# What an antibody needs to hold a small Fibrobacter domain

The target is a DUF6948 domain-containing protein from Fibrobacter; "DUF" marks a domain of unknown function. The binder is an antibody Fv, with a heavy chain (HC) and a light chain (LC). No experiment backs what follows: the structures and the effects on binding are all computed, not measured.

Target sequence: MENEKKNAVYVICRGYYCGVHAGYIKEREGNHVVLNEARRLWKWKAAKGISLSEVAKYGIDASGSRVCTKCGEIWLGDVYEVIPCTGAARKTIEEAADADVG

The site combines the start of the chain around E4, a strand running from I25 to E29, the loop at G30 and N31, and a neighboring surface that includes Y17, H32, W75, G77 and D78. It is rich in acidic residues, with nonpolar patches between them. Residues are numbered sequentially along each chain.

Starting design: VH: EVQLVESGGGLVQPKGSLKLSCAASGFTFSKYPMNWVRQAPGKGLEWVARINTYRGRYVTYYADSVKDRFTISRDDSQSMLYLQMNNLKTEDTAMYYCVRMGGRYWGQGTSVTVSS VL: DIQMTQSPASLSASVGETVTITCRASGNIGIFLAWFQQKQGKSPQLLVYNAANLADGVPSRFSGSGSGTQYSLKINSLQPEDFGSYYCQHKYSNLPTFGGGTKLEIK

Predicted structure:
Amino acid sequence: MENEKKNAVYVICRGYYCGVHAGYIKEREGNHVVLNEARRLWKWKAAKGISLSEVAKYGIDASGSRVCTKCGEIWLGDVYEVIPCTGAARKTIEEAADADVG
Amino acid sequence: EVQLVESGGGLVQPKGSLKLSCAASGFTFSKYPMNWVRQAPGKGLEWVARINTYRGRYVTYYADSVKDRFTISRDDSQSMLYLQMNNLKTEDTAMYYCVRMGGRYWGQGTSVTVSS
Amino acid sequence: DIQMTQSPASLSASVGETVTITCRASGNIGIFLAWFQQKQGKSPQLLVYNAANLADGVPSRFSGSGSGTQYSLKINSLQPEDFGSYYCQHKYSNLPTFGGGTKLEIK
């Protein structure tokens, strides 16, 4: 538990069908990724810039983004892009309010 | 308990065919990509093939050494993984292991010997 | 395709010593590297995943490190049960190749 936390890398994953998720990478084998403490970025706007790479570097603009409720573990089967996040970017995503659940 | 049990190995002549099976239990088989890994006698491990989970179809990947000769497939309803091996060569002689994504669970292996 | 170069190919060490085994990837694989132990006549067992995370049940004398293209497995205070073969494998791409292996003999 403690060891896993110390070595965890927070990433943004983009998949063709599964969309965009952020979370701590637990496992990867090619296009299959398992994330812990994952949040779907239903809509994302970079804090600076326009790309998902800039989201990973600078974080999200919370007012222009819709971040879904955290799930403990998600299995993603069609990930094409895995982008490590800075600590600052991670905080913007983790601290974002849950998008409307309706 | 997670178990993977390979079968179907044996002695076969060059250019022959053989089909390996792996019976899985103790986990939801359909949620996991599955791999075959082989080890020639006295040699290292060689990844052979992977089959992903169902997403409208099963996507497969092969090592160059076996491409176009081997076919990986799965039956999620029976929790079975397969490896059809055609046009076998002496260099295909190895212990063949069934391996679940992540590498935490390996079967005991099934031995294939390709010899004239 | 990413090639994994593992060294040394073989290693002899005494009980109680510390040994280090290395892997080099021909391209950047990030943290997506695993280490396996294989004892004579047995199936491989996972030791380390994501470069530095110990699998459940693996003794703390094992540790993994590295990122990018350079990785190490360190075994502190070598025990008799640690002899066998060790393999790295990347899981970065859809062609997850193994290193050539290291045979560890305890002497």

This design is the first baseline. Each variant is compared with the baseline of the moment, which changes only when a variant is predicted to bind better.

## The middle of the interface

Is a variant with HC N35S and LC F32L something I'd regret ordering, binding-wise? Probably; predicted binding gets far worse, and the baseline stays. In the baseline, HC N35 in CDR-H1 hydrogen-bonds to the target's E29, while LC F32 in CDR-L1 rests against the target's I25 and R28. The variant's modeled pose is too uncertain to read new contacts from. Both replacements are smaller than the originals, which may matter, but the pair can't say which one does the harm.

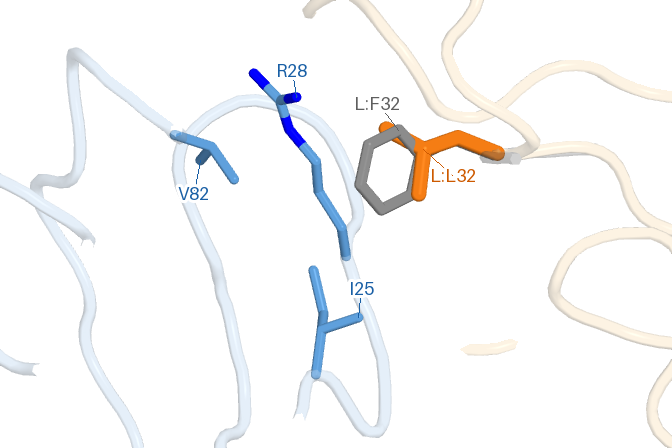
LC F32L laid onto the earlier design's pose, near target residues I25, R28 and V82; the old side chain is gray, the new one orange and the target blue. Here and below, any dashes link polar atoms that lie close in one sampled model; a bond that most other predictions lack is treated as absent in the text.

What happens to binding of the target when the binder carries HC P33Q and HC M101Y? It probably deteriorates, by a large margin, so neither replacement is kept. HC P33 in CDR-H1 sits against the target's H32, and HC M101 in CDR-H3 covers E27, E29 and H32. Again the model finds no pose it can trust, so the new contacts are unknown. Swapping two nonpolar side chains for a polar one and a bulky one may suit this spot poorly, though blame can't be divided.

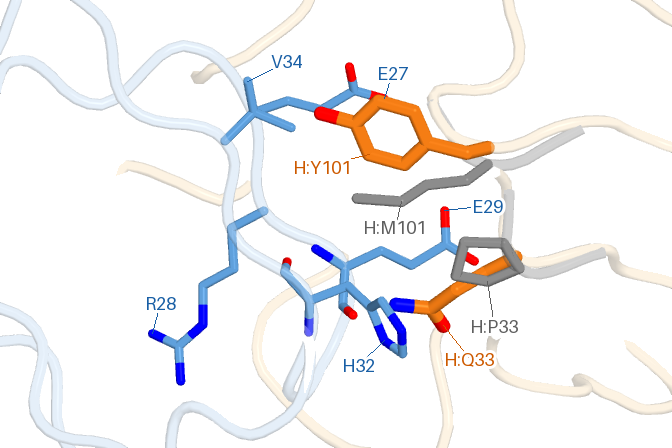
HC M101Y and HC P33Q laid onto the earlier design's pose, near target residues E27, R28, E29, H32 and V34.

## The tip of CDR-H2 and its neighbors

How does HC Y54F change binding to the target? It is predicted to boost it strongly, and F54 joins the baseline. In CDR-H2, Y54 has no steady contact with the target; F54 settles against the target's Y17, G77 and D78. Next to it, HC R55 gains contact with Y17, and LC S93 gains a backbone hydrogen bond with G30, while HC T53 loses its bond to H32. Losing the polar hydroxyl likely makes the ring better suited to lying on this surface.

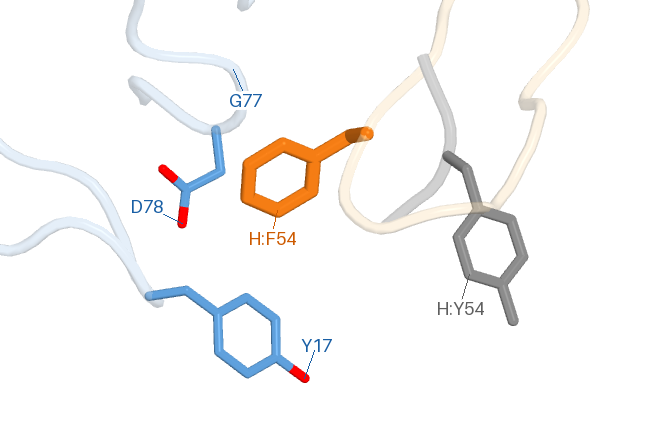
HC Y54F, near target residues Y17, G77 and D78.

Is a variant with HC M101L and LC N94S worth synthesizing if my goal is stronger predicted binding? Probably not; it is predicted to bind less well, and the baseline stands. In CDR-H3, M101 touches the target's E27, R28, E29 and H32; L101 keeps E29, picks up W75 and drops the rest. In CDR-L3, N94 hydrogen-bonds to N31, whereas S94 only grazes G30. Both shorter side chains plausibly give up reach, but the two effects aren't separated.

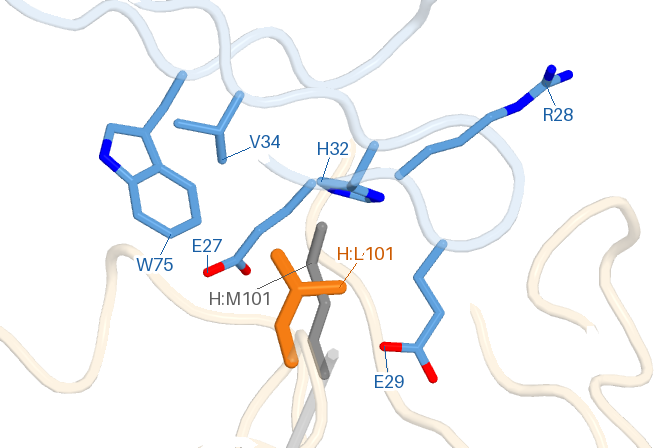
HC M101L, near target residues E27, R28, E29, H32, V34 and W75.

In terms of binding, is the variant with HC F54W and LC F32Y an improvement or a regression? Neither; it is predicted to perform about on par, and the baseline is unchanged. W54 keeps the target's G77 and D78 but trades Y17 for L76. Y32 still lies on I25 and R28, though it loses V82. Both replacements remain aromatic, which may be why so much contact survives. As a pair, they could also hide a small gain and a small loss.

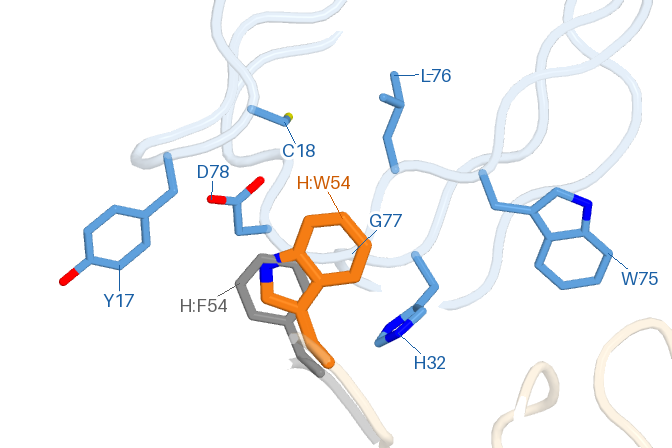
HC F54W, near target residues Y17, C18, H32, W75, L76, G77 and D78.

Would I regret ordering HC F54N together with LC N53V? Not really; predicted binding is about the same, and the baseline remains. N54 has no steady contact with the target, so the contacts to Y17, G77 and D78 disappear. In CDR-L2, N53 rests on the target's N7, while V53 merely skims E4. HC R57 takes up contact with Y17 as HC R55 lets go, and LC S93 loses its bond with G30. On these contacts a loss would be expected, so the level result is not explained.

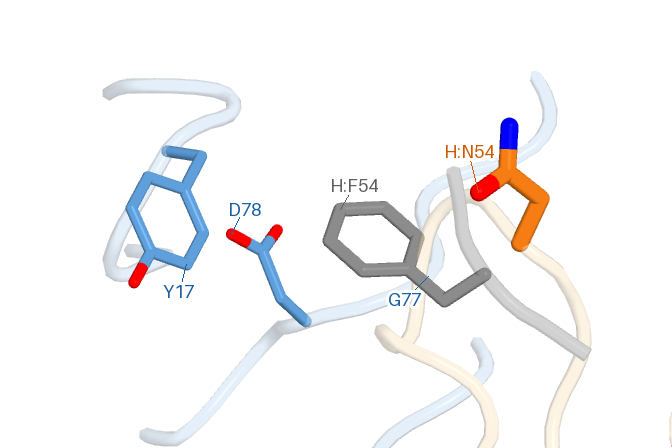
HC F54N, near target residues Y17, G77 and D78.

## The light chain over the strand

What happens to binding when the binder carries LC F32L alone? It probably deteriorates badly, and F32 stays in the baseline. The phenylalanine in CDR-L1 touches the target's I25, R28 and V82; L32 holds on to R28 only. LC N94 also loses its hydrogen bond to N31. Leucine is smaller and has no aromatic ring, which likely leaves the nonpolar patch at I25 and V82 uncovered. With no second replacement here, the predicted loss belongs to this one.

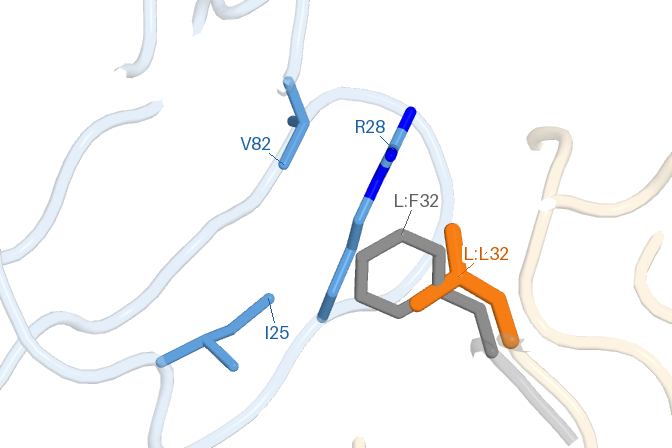
LC F32L, near target residues I25, R28 and V82.

How do HC N35H and LC K91N, taken together, change binding? They are predicted to erode it severely, and neither is adopted. H35 still hydrogen-bonds to the target's E29 and also lies against it. In CDR-L3, K91 has a salt bridge with E29 and a backbone hydrogen bond with G30; N91 has neither, keeping contact with E29 and bonding to the backbone of R28 instead. Asparagine carries no charge, so the lost salt bridge is a likely contributor, though H35 may share the blame.

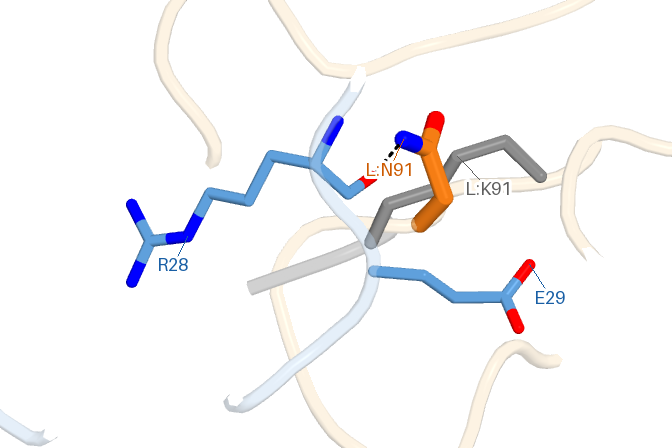
LC K91N, near target residues R28 and E29.

Is a variant with LC F32M and LC N53Q worth making for stronger predicted binding? Probably not; its predicted binding is weaker, so the baseline holds. M32 keeps the target's I25 and R28 but loses V82. Q53 does more than N53: it lies on N7 and A8 and hydrogen-bonds to the backbone of E4. HC R104 even gains a salt bridge with E4, while LC Y92 no longer rests on R28. The added contacts don't account for the loss; the missing aromatic ring at position 32 may.

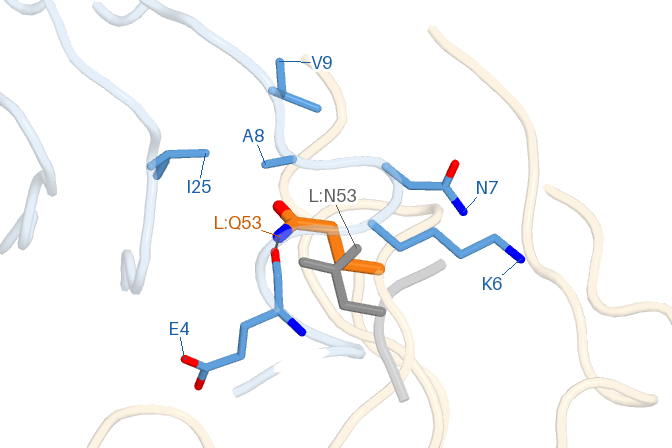
LC N53Q, near target residues E4, K6, N7, A8, V9 and I25.

Do HC R50F and LC K91E make an improvement or a regression over the baseline? A regression, and a large one by prediction; both original residues stay. HC R50 in CDR-H2 and LC K91 in CDR-L3 each form a salt bridge with the target's E29. The variant has no reliable modeled pose, so its own contacts can't be described. The chemistry suggests a reason: one positive charge is gone and the other becomes negative, facing an acidic residue. How much each contributes is unresolved.

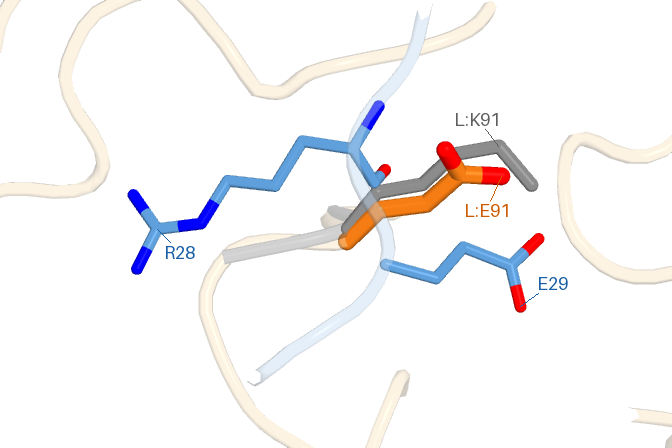
LC K91E laid onto the earlier design's pose, near target residues R28 and E29.

## The light chain beside the start of the target

Is pairing LC I31F with LC Y49N something I'd regret, binding-wise? No, binding is predicted to improve, and both join F54 in the baseline. In CDR-L1, I31 touches the target's V9; F31 touches V9 and P84. In the framework, Y49 hardly meets the target, while N49 hydrogen-bonds to E27 and to the backbone of K26. HC R104 also gains a salt bridge with E4, though LC K91 loses the one with E29. A larger nonpolar side chain and a well-placed polar one both look plausible as causes, and the credit stays shared.

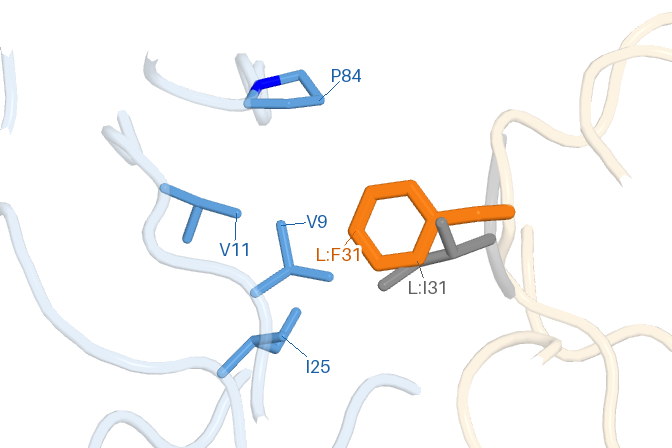
LC I31F, near target residues V9, V11, I25 and P84.

What happens to binding when the binder carries LC N50M? It probably stays about level, and N50 remains. This CDR-L2 asparagine has only slight contact with the target's I25 and K26, and M50 lies more firmly on both. Elsewhere, LC N94 gains a hydrogen bond to the backbone of N31, but LC N53 and LC D56 each lose one to E4. The extra nonpolar contact may simply be offset by those polar losses.

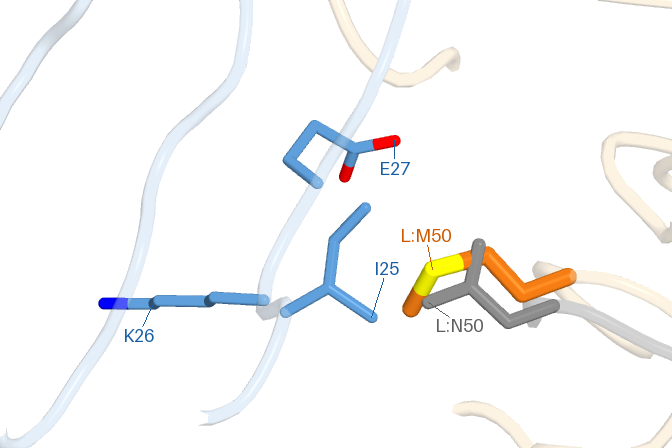
LC N50M, near target residues I25, K26 and E27.

## The heavy-chain side: CDR-H1 and CDR-H2

How do HC Y32W and LC L54I change binding? They are predicted to boost it, and both enter the baseline. In CDR-H1, Y32 lies on the target's W75, and W32 covers W75, E27 and V34. In CDR-L2, L54 and I54 alike come only marginally close to E4. LC D56 gains hydrogen bonds to the backbone of N3 and E4, while HC M101 loses contact with E27 and R28. The larger aromatic surface of tryptophan is the likelier source of the gain, but the pair doesn't prove it.

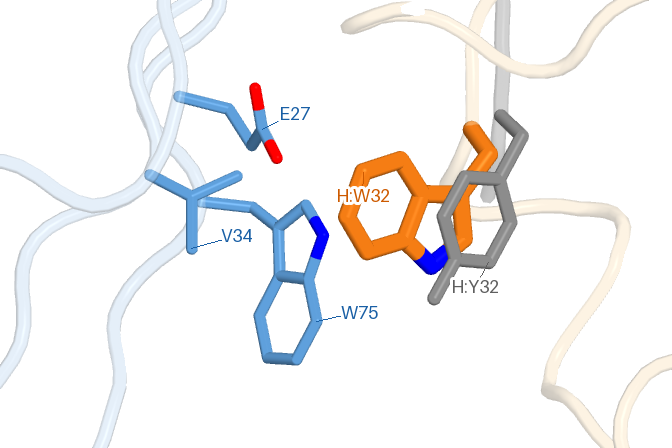
HC Y32W, near target residues E27, V34 and W75.

Is HC P33I worth synthesizing if I want stronger predicted binding? Probably not; a large loss of binding is predicted, and P33 stays. Oddly, I33 touches more than proline does, reaching the target's E29 as well as H32. The losses lie around it: HC W32 leaves V34, HC R50 loses its hydrogen bond to the backbone of E29, and HC T53 loses its backbone bond to H32. Isoleucine's different shape may disturb these neighbors, though the contacts only partly explain so large a drop.

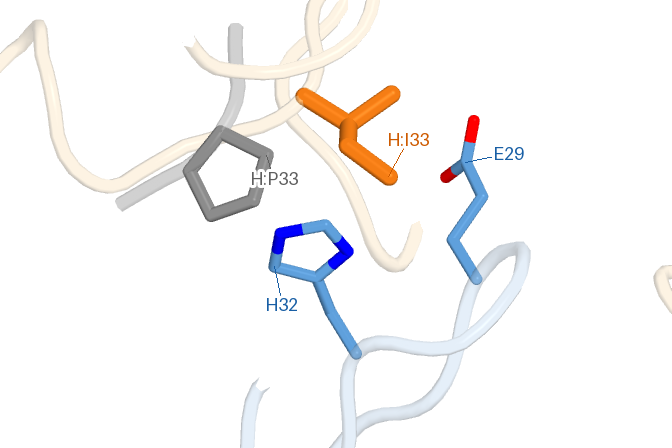
HC P33I, near target residues E29 and H32.

Is HC F54N, now on its own, an improvement or a regression over the baseline? A regression, by prediction, so F54 stays. As before, N54 makes no steady contact, giving up the target's Y17, G77 and D78. HC R55 also leaves Y17, hydrogen-bonding to the backbone of W75 instead, and HC R50 gains a bond to H32. A small polar side chain probably can't replace the ring here. The earlier pairing with LC N53V came out level, but on a different baseline, so the cost of this replacement may depend on its surroundings.

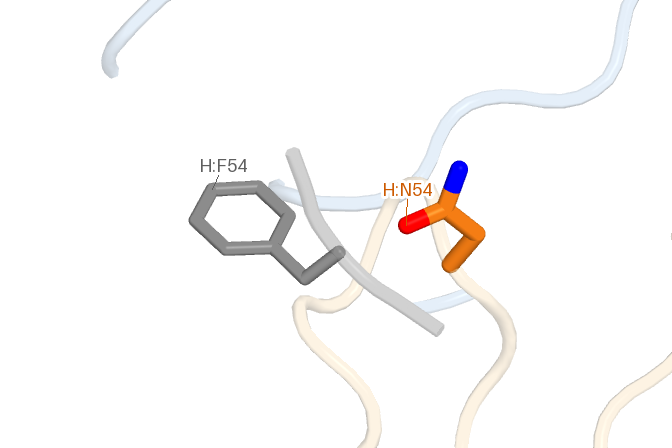
HC F54N, with the old binder laid onto the new pose; no target residue is close enough to be drawn.

## CDR-L3 and the outer contacts

Would I regret ordering LC S93I with LC N94M? Probably; predicted binding gets far worse, and the baseline is kept. S93 shares a backbone hydrogen bond with the target's G30, and I93 barely reaches that residue. N94 hydrogen-bonds to N31, whereas M94 only rests against it. LC D56 also loses its bonds to E4, and LC F31 gains I25. Two nonpolar side chains in place of polar ones likely fit this loop poorly, but their effects can't be told apart.

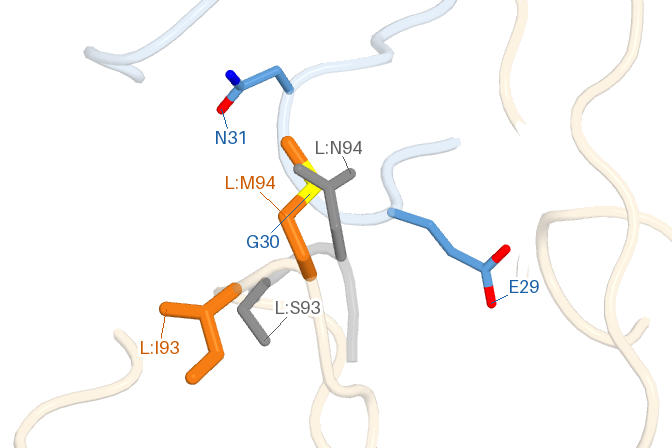
LC N94M and LC S93I, near target residues E29, G30 and N31.

What happens to binding when the binder carries HC K31R and LC D56N? It probably stays about level, so the baseline doesn't change. In CDR-H1, R31 keeps both the positive charge and the contact with the target's W75. In CDR-L2, N56 still hydrogen-bonds to E4, losing the bond to the backbone of N3 but also the like charge close to E4. LC N94 lets go of N31. These modest changes fit a level result.

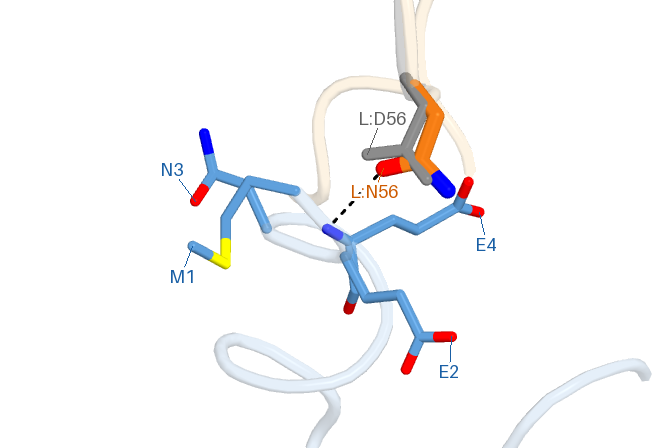
LC D56N, near target residues M1, E2, N3 and E4.

How do HC K31L and LC K91L change binding? They are predicted to erode it severely, and both lysines stay. L31 still lies on the target's W75. L91 keeps its contact with E29 and the backbone bond with G30, but loses the salt bridge that K91 makes with E27 in this baseline. HC F54 also leaves Y17 and G77. Leucine has no charge to offer an acidic surface, which is a likely reason, though either replacement could contribute.

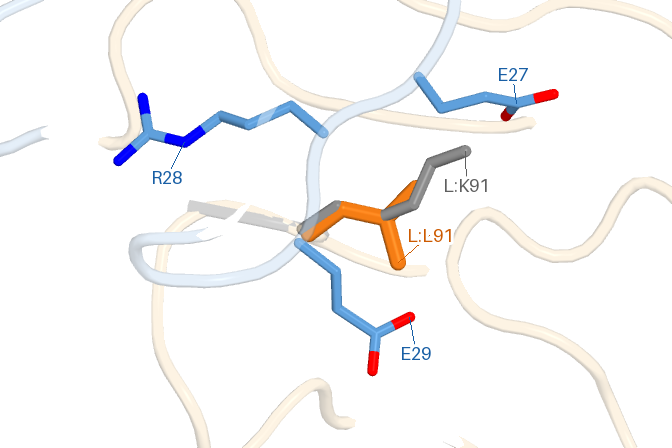
LC K91L, near target residues E27, R28 and E29.

## What this target wants from a binder

The best design overall carries HC Y32W, HC Y54F, LC I31F, LC Y49N and LC L54I, and its predicted binding is far better than the starting design's.

Final design: VH: EVQLVESGGGLVQPKGSLKLSCAASGFTFSKWPMNWVRQAPGKGLEWVARINTFRGRYVTYYADSVKDRFTISRDDSQSMLYLQMNNLKTEDTAMYYCVRMGGRYWGQGTSVTVSS VL: DIQMTQSPASLSASVGETVTITCRASGNIGFFLAWFQQKQGKSPQLLVNNAANIADGVPSRFSGSGSGTQYSLKINSLQPEDFGSYYCQHKYSNLPTFGGGTKLEIK

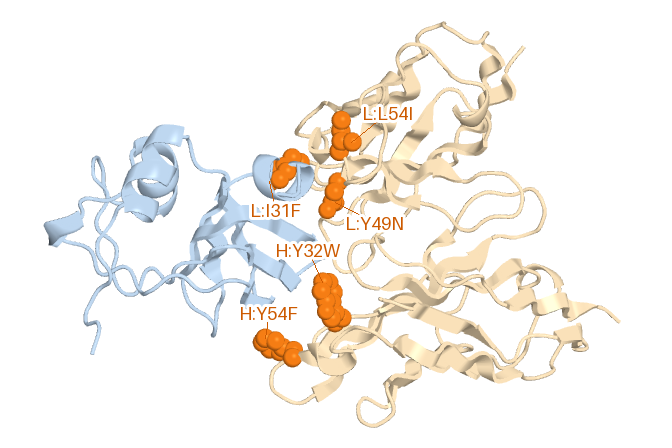
The whole final complex, with the target in pale blue, the binder in pale orange and the side chains that differ from the start as orange spheres.

The predictions favor positive charge facing the target's acidic E27 and E29. LC K91 fares badly as asparagine, glutamate or leucine, and HC R50 as phenylalanine, though always alongside another replacement. HC K31 seems to tolerate arginine.

They also favor aromatic rings over the nonpolar patches. LC F32 is the clearest case: leucine alone is costly, methionine appears in a weaker pair, and tyrosine in a level one. HC position 54 suits phenylalanine; tryptophan looks tolerable, and asparagine ranges from level to worse. Tryptophan at HC 32 and phenylalanine at LC 31 look promising, each with a partner that may share the credit.

The predictions favor leaving some positions alone. HC P33 loses heavily as isoleucine by itself. HC N35, HC M101, LC S93 and LC N94 appear only in losing pairs, so caution is wiser than a firm rule. At the edge, LC N50 and LC D56 seem more forgiving. Above all, avoid removing or reversing the positive charges near E27 and E29, shrinking the ring at LC 32, or judging a replacement by its number of contacts alone.